# Side-chain swaps in a minibinder against a HIT domain-containing protein

The target was a HIT domain-containing protein from Lactobacillaceae.

Target sequence: MTTSKQTNCPFCDKPANEILLSNYLAVAFNDIHPMAPGHMLIVPRRHCQTLFDATPEEQHAMMDLLSQAKQSLDVQLHPRGYQVFSHVGQIAGQRVDHAHIHLVPVA

Starting minibinder: SPEEEAIRKRRFKQLKAVAKEVGVDLSDAELRTILKKARIVAGNEKWLQYLEWLKKNPGSFYGLLYH

Structure prediction before any mutation:
């Protein structure tokens, strides 16, 4: 757990030119160490630690953006499917303390 | 099935060879974990393209291991 005062968060500081999609409460960008071509992250604009700390409105915005990202990747990559997951907590594999959903194309 | 096991063994050997080629020093156990997560590709042609992509993106061995 990090405090908002001491967070040097790479997702909060993501440069605008690296944001691929956005809406009112969420942004999407590429994972810097992708599992597959097109691996994107969907994150809330506000710094909150896990998906469960996001408000219902933020979760809705993230799901909308996830759907838009999937549609874009369908056209770009024509994958056979996707993995969609979030690691909640360090013990579950969370490495950045800013809520994020992984969208991973499966060729 | 015996066919799926043969494919998995071949893919492990191919993955290990790519890791060696690009200088990624991982144990067999770690490479098997990566292989399980890299099952996001189904066909042999797509698998070979994925290996070529890994050669160009060696940091993704660690992404696969830790995601």
């Amino acid at each position: 757990m990090t405090t908002s005062k001491q967070t040097n968060c790479p997702f909060c500081d993501k440069p605008a030119n690296e944001i691929l999609l956005s809406n009112y409460l969420a942004v999407a960008f590429n994972d810097i160490h992708p599992m597959a071509p097109g691996h994107m992250l969907i994150v809330p604009r506000r710094h909150c630690q896990t998906l469960f700390d996001a408000t219902p409105e933020e979760q809705h915005a993230m799901m909308d953006l996830l759907s838009q990202a999937k549609q874009s990747l369908d056209v770009q990559l024509h994958p056979r499917g996707y993995q969609v997951f979030s690691h909640v907590g360090q013990i579950a594999g969370q490495r950045v303390d800013h809520a994020h959903i992984h969208l991973v194309p499966v060729a | 099935s015996p066919e799926e096991e043969a494919i998995r063994k071949r893919r492990f050997k191919q993955l290990k060879a790519v890791a060696k080629e690009v200088g990624v020093d991982l144990s067999d156990a770690e490479l098997r974990t990566i292989l399980k997560k890299a099952r996001i590709v189904a066909g042999n042609e797509k698998w070979l393209q994925y290996l070529e992509w890994l050669k160009k993106n060696p940091g993704s061995f660690y992404g696969l291991l830790y995601h």

All structures and binding effects described here were predicted by computer rather than measured.

## Round 1: S60F

Binder S60, in helix 4, hydrogen-bonded to the backbone of target P34. Swapping it for phenylalanine left predicted affinity about level, and the starting design was retained.

F60 lay against P34, so nonpolar contact may have compensated for the missing hydrogen bond.

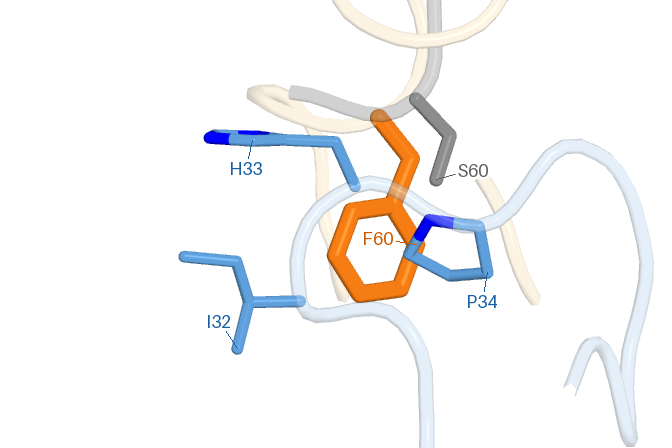
S60F beside target I32, H33 and P34, with the old side chain gray, the new one orange and target residues blue. In every panel, a dashed line is a polar contact in that particular model; only those that persist from model to model count as bonds in the text.

## Round 2: A42I and G59S

Binder loop residue A42 grazed target R80, while G59 in helix 4 grazed target H33. With isoleucine and serine in their places, predicted affinity rose sharply, and this became the best design so far.

I42 only brushed target A107, but S59 rested against H33 and hydrogen-bonded to it and to the backbone of target I32. Binder V41 also gained a backbone hydrogen bond with A107. Serine's hydroxyl plausibly helped anchor helix 4, though neither swap was tested alone.

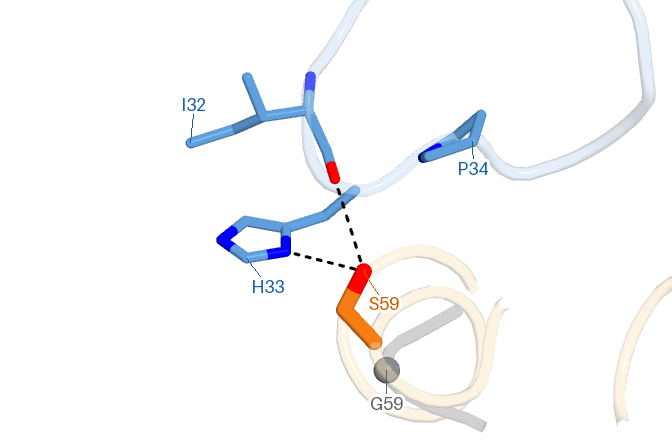
G59S with target I32, H33 and P34.

## Round 3: H67N

The binder's last residue, H67, made hydrogen bonds with target D31, H33 and H87 and contacted M35, H39 and H102. The asparagine variant came out ahead in the prediction and was carried forward.

N67 sat against target M35 and F85 without those hydrogen bonds. The contacts do not readily explain the gain, which shows that a better-connected residue need not make a better design.

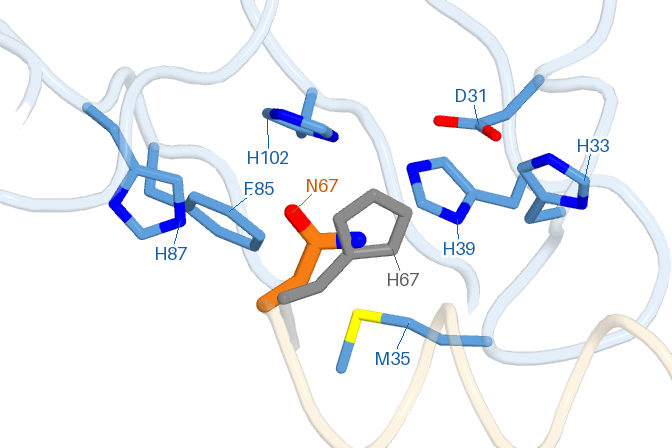
H67N among target D31, H33, M35, H39, F85, H87 and H102.

## Round 4: L26A

L26 lay in a binder loop, with no lasting target contact. Predicted affinity hardly moved when it became alanine, and the swap was not kept.

A26 also stayed clear of the target, which probably explains why the shorter side chain mattered so little.

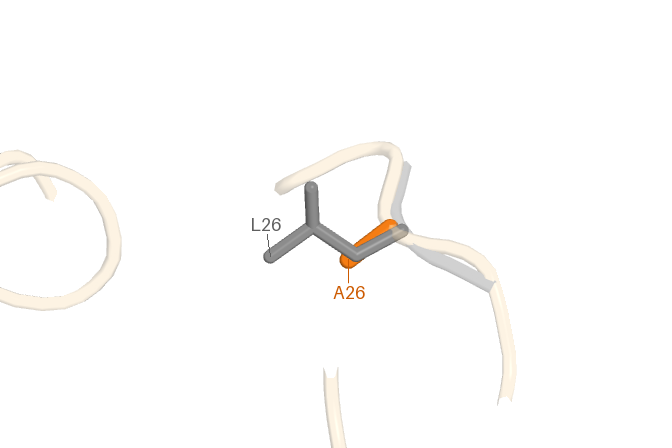
L26A, with no target residue near enough to be drawn.

## Round 5: W53Y

Binder W53, in helix 3, covered target P34, M35, A36 and P37. Tyrosine here decreased predicted affinity, so tryptophan stayed.

Y53 reached only A36 and P37, and a new salt bridge between binder E45 and target R80 did not make up the difference. Tryptophan's broad double ring seemed better suited to this nonpolar loop.

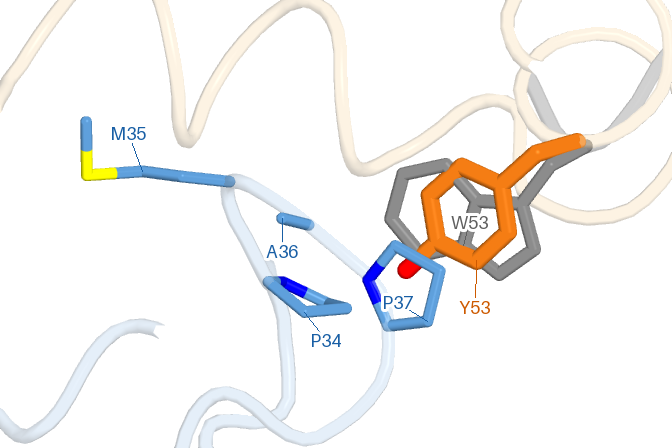
W53Y against target P34, M35, A36 and P37.

## Round 6: V41I and Y62E

Binder V41, in helix 2, touched target A36 and shared a backbone hydrogen bond with A107. Y62, in helix 4, had no persistent target partner. Swapping them for isoleucine and glutamate increased predicted affinity, giving a new best design so far.

I41 kept the backbone bond and nestled against target M35, Q83, V104 and V106. E62 lay against target H33 and formed a salt bridge with R95. Elsewhere, binder K46 gained contact with A107, while S59 lost a hydrogen bond to H33. Fuller nonpolar packing and charge pairing could each have contributed.

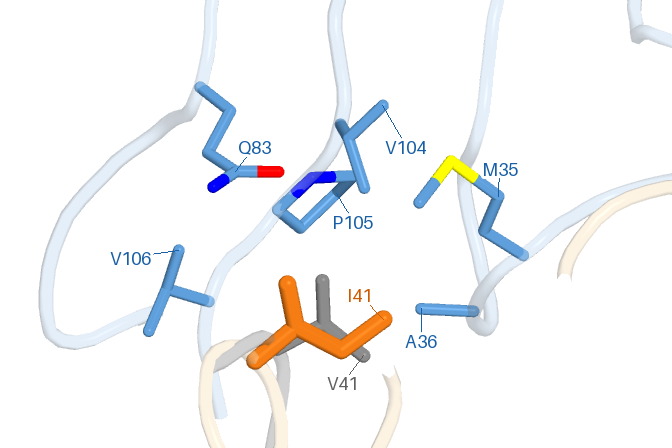
V41I with target M35, A36, Q83, V104, P105 and V106.

## Round 7: Y50H and N67S

Binder Y50, in helix 3, hydrogen-bonded to the backbone of target M35 and leaned on P37. N67 touched target M35 and F85. With histidine at 50 and serine at 67, the design came out far behind in the prediction and was dropped.

No reliable bound arrangement emerged, so new contacts could not be assigned. Both shorter side chains may have fallen short of M35, but their effects could not be separated.

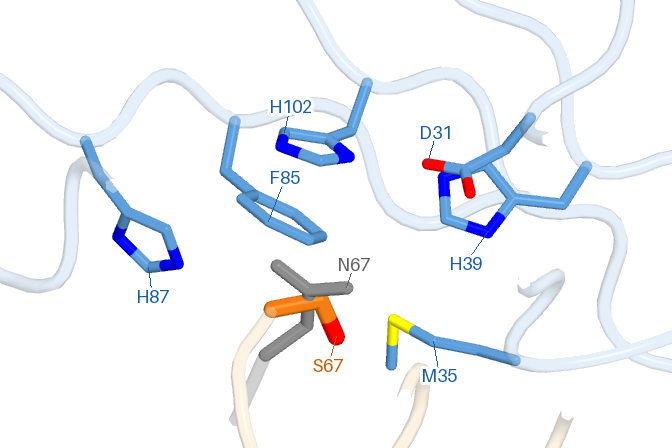
N67S with target D31, M35, H39, F85, H87 and H102.

## Round 8: S60A

Alanine replaced binder S60, removing the hydroxyl that bonded to the backbone of target P34. Predicted affinity was essentially unchanged, and serine remained.

A60 rested against P34. Since both a small and a large nonpolar residue were tolerated, the hydrogen bond appeared dispensable.

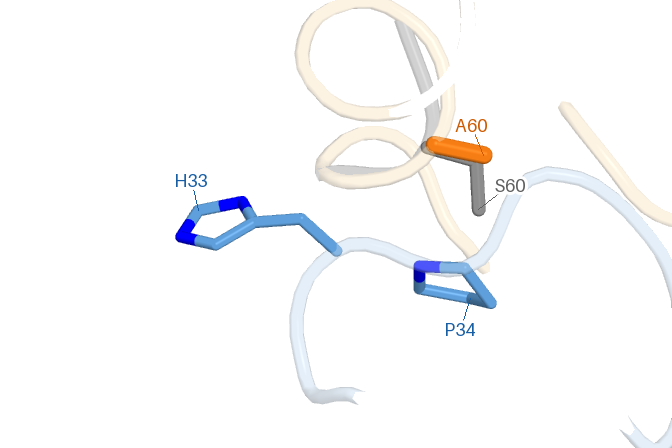
S60A beside target H33 and P34.

## Round 9: E62A and L64F

In binder helix 4, E62 engaged target H33 and R95, and L64 lay against target M35. Predicted affinity fell steeply with alanine at 62 and phenylalanine at 64, and both were discarded.

A62 lost its hold on the target, whereas F64 still touched M35. The missing salt bridge, a poorly fitting ring or both could have been responsible.

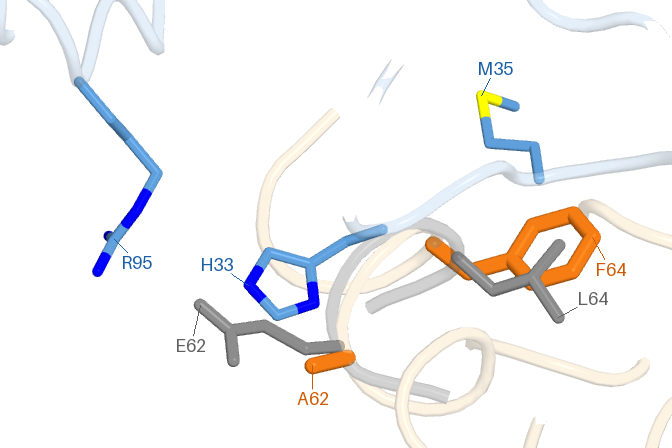
E62A and L64F with target H33, M35 and R95.

## Round 10: L64Y

Binder L64, the neighbor of target M35, was next swapped alone for tyrosine. The result was a large decrease in predicted affinity, so leucine was retained.

Y64 contacted M35 and even hydrogen-bonded to its backbone, but binder E62 lost both H33 and the salt bridge with R95. The bulky ring may have shifted helix 4, gaining a local bond at a greater cost nearby.

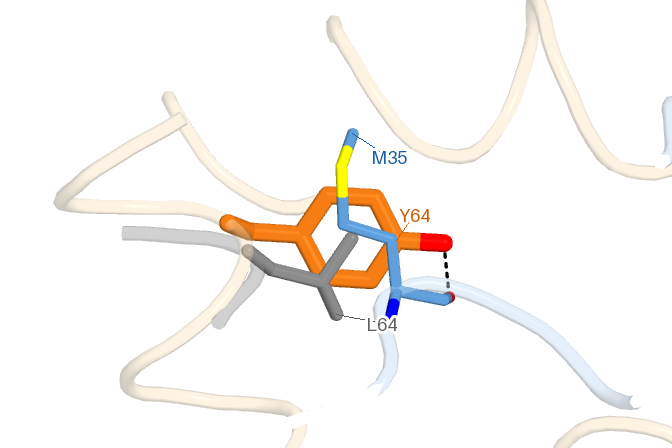
L64Y beside target M35.

## Round 11: I42P and Y66F

Binder I42 skimmed target A36, R80 and A107, while Y66 in helix 4 lay along target R95. The variant with proline at 42 and phenylalanine at 66 finished far behind in the prediction and was set aside.

P42 touched R80, and F66 kept the R95 contact. However, binder I41 lost target M35, Q83 and its backbone bond with A107. Proline's restricted backbone may have displaced its neighbor, although a role for tyrosine's missing hydroxyl could not be excluded.

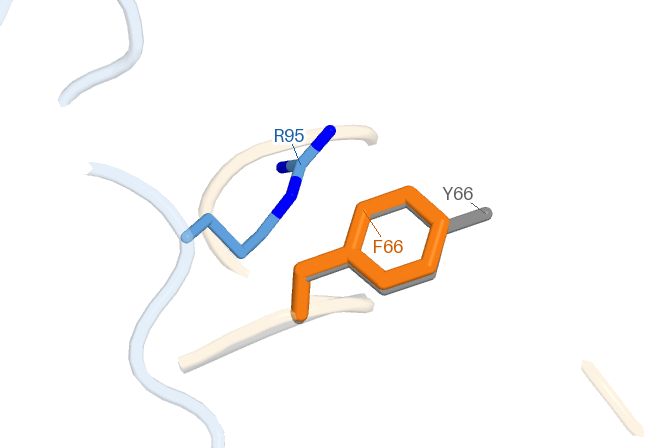
Y66F beside target R95.

## Round 12: E62Y and L64S

Binder E62, the partner of target H33 and R95, reverted to tyrosine, while L64, next to target M35, became serine. Predicted affinity fell a long way, and the best design so far stood.

Y62 made no lasting contact, and S64 scarcely reached M35. Binder I41 also lost M35, Q83 and its bond with A107, while I40 gained contact with target Q83 and V106. Giving up both a charge pair and a nonpolar contact may have let the binder shift.

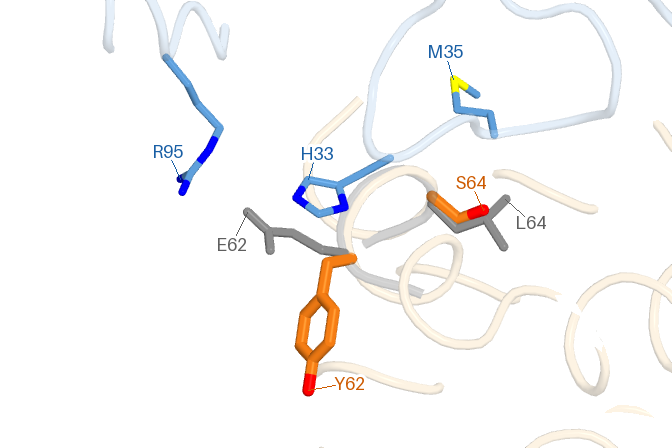
E62Y and L64S with target H33, M35 and R95.

## Round 13: W53F and E62D

Binder W53 spanned target P34 through P37, and E62 contacted target H33 and R95. Shortening them to phenylalanine and aspartate decreased predicted affinity, so neither swap was adopted.

F53 missed M35, and D62 kept the salt bridge but no longer reached H33. Binder S59 and N67 gained hydrogen bonds to target H33 and H87, respectively, without rescuing the design. Reach probably mattered as well as chemical class, though either swap could have caused the loss.

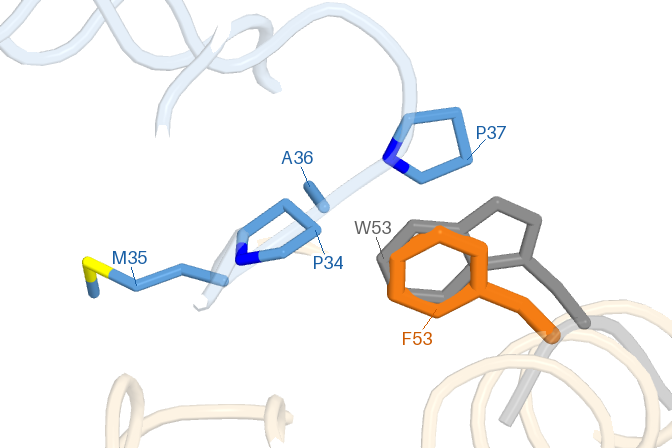
W53F against target P34, M35, A36 and P37.

## Round 14: G43L

Binder loop residue G43 shared a backbone hydrogen bond with target A107. With leucine there, the design came out behind in the prediction, and glycine was kept.

L43 touched target R80 and A107, but the backbone bond disappeared. Glycine can adopt backbone angles that other residues disfavor, which may have let the loop approach A107 closely.

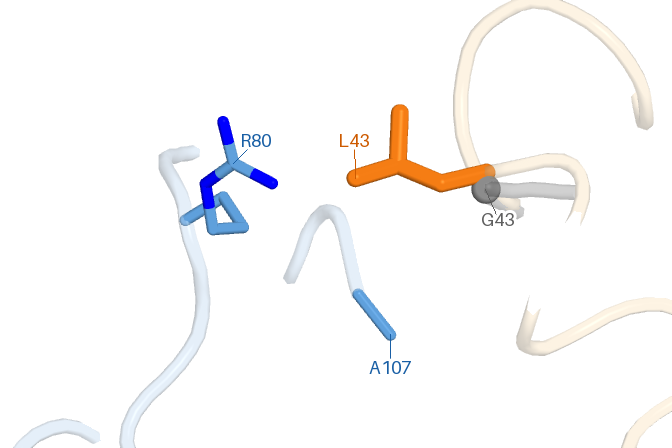
G43L with target R80 and A107.

## Round 15: I41F and I42M

Binder I41 sat among target M35, Q83, V104 and V106 and bonded to the A107 backbone, while I42 made only glancing contacts. Phenylalanine at 41 and methionine at 42 brought a steep fall in predicted affinity and were not kept.

F41 lost all those contacts, instead making a hydrogen bond from its backbone to target R80, which M42 only grazed. Binder G43 also lost its bond with A107. The ring may have been too large for the site, but M42 could have contributed.

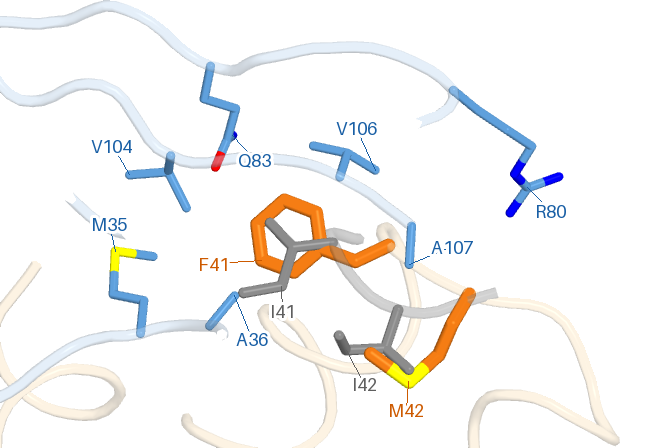
I41F and I42M with target M35, A36, R80, Q83, V104, V106 and A107.

## Round 16: Y50F and E62R

Binder Y50 bonded to the target M35 backbone and touched P37, while E62 paired with target R95 and touched H33. Predicted affinity decreased when they became phenylalanine and arginine, and the pair was dropped.

F50, lacking the hydroxyl, only brushed M35. R62 found no stable partner, as might be expected of a positive charge near R95. Either loss could have accounted for the result.

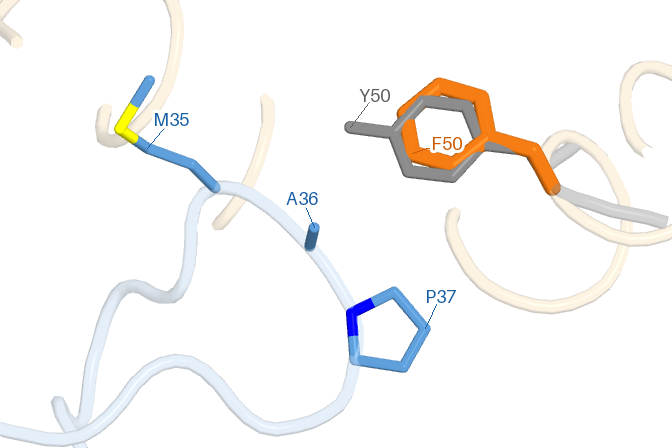
Y50F with target M35, A36 and P37.

## Round 17: I40V

Binder I40, in helix 2, lightly touched target Q83 and V106. Valine left predicted affinity about the same, so isoleucine stayed.

V40 made the same faint contacts, suggesting that position 40 was peripheral once I41 occupied this patch.

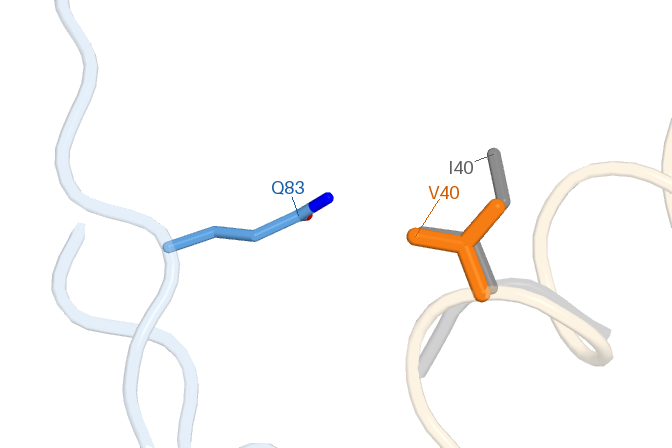
I40V beside target Q83.

## The final design

The overall best was the design from round 6, carrying V41I, A42I, G59S, Y62E and H67N. It came out far ahead of the start in the prediction, with a confidently modelled interface.

Final sequence: SPEEEAIRKRRFKQLKAVAKEVGVDLSDAELRTILKKARIIIGNEKWLQYLEWLKKNPSSFEGLLYN

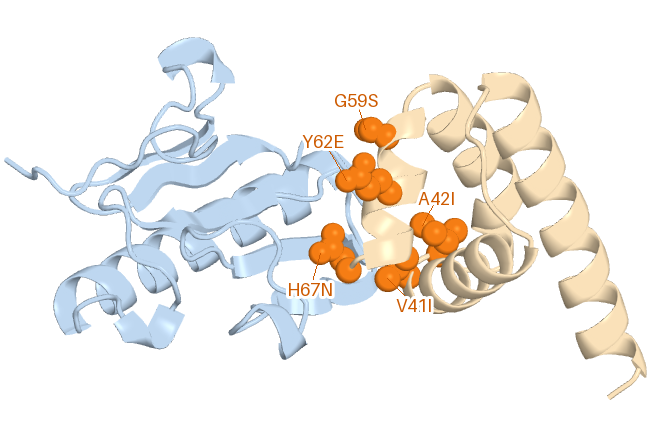
The final complex, with the target pale blue, the binder pale orange and side chains that differ from the start as orange spheres.

## What this target wants from a binder

The predictions favored nonpolar coverage of the target loop from P34 to P37, especially M35. On the binder, that meant a broad tryptophan at 53, leucine at 64 and a tyrosine at 50 whose hydroxyl could reach the M35 backbone. They also favored isoleucine at 41, reaching from M35 to the target strands at Q83, V104 and V106, and glycine at 43, with both backbones bonding to target A107.

Along helix 4, the preferred design placed a small hydroxyl at 59 near target I32 and H33, glutamate at 62 opposite R95, and tyrosine at 66 along R95. Asparagine was favored over histidine at 67. Positions 26, 40 and 60 tolerated the swaps tried.

The clearest things to avoid, according to single swaps in the predictions, were tyrosine at 53 or 64 and leucine at 43. Paired swaps argued more tentatively against phenylalanine at 41, proline at 42, removing the hydroxyl at 50, shrinking 64, and shortening, removing or reversing the negatively charged side chain at 62.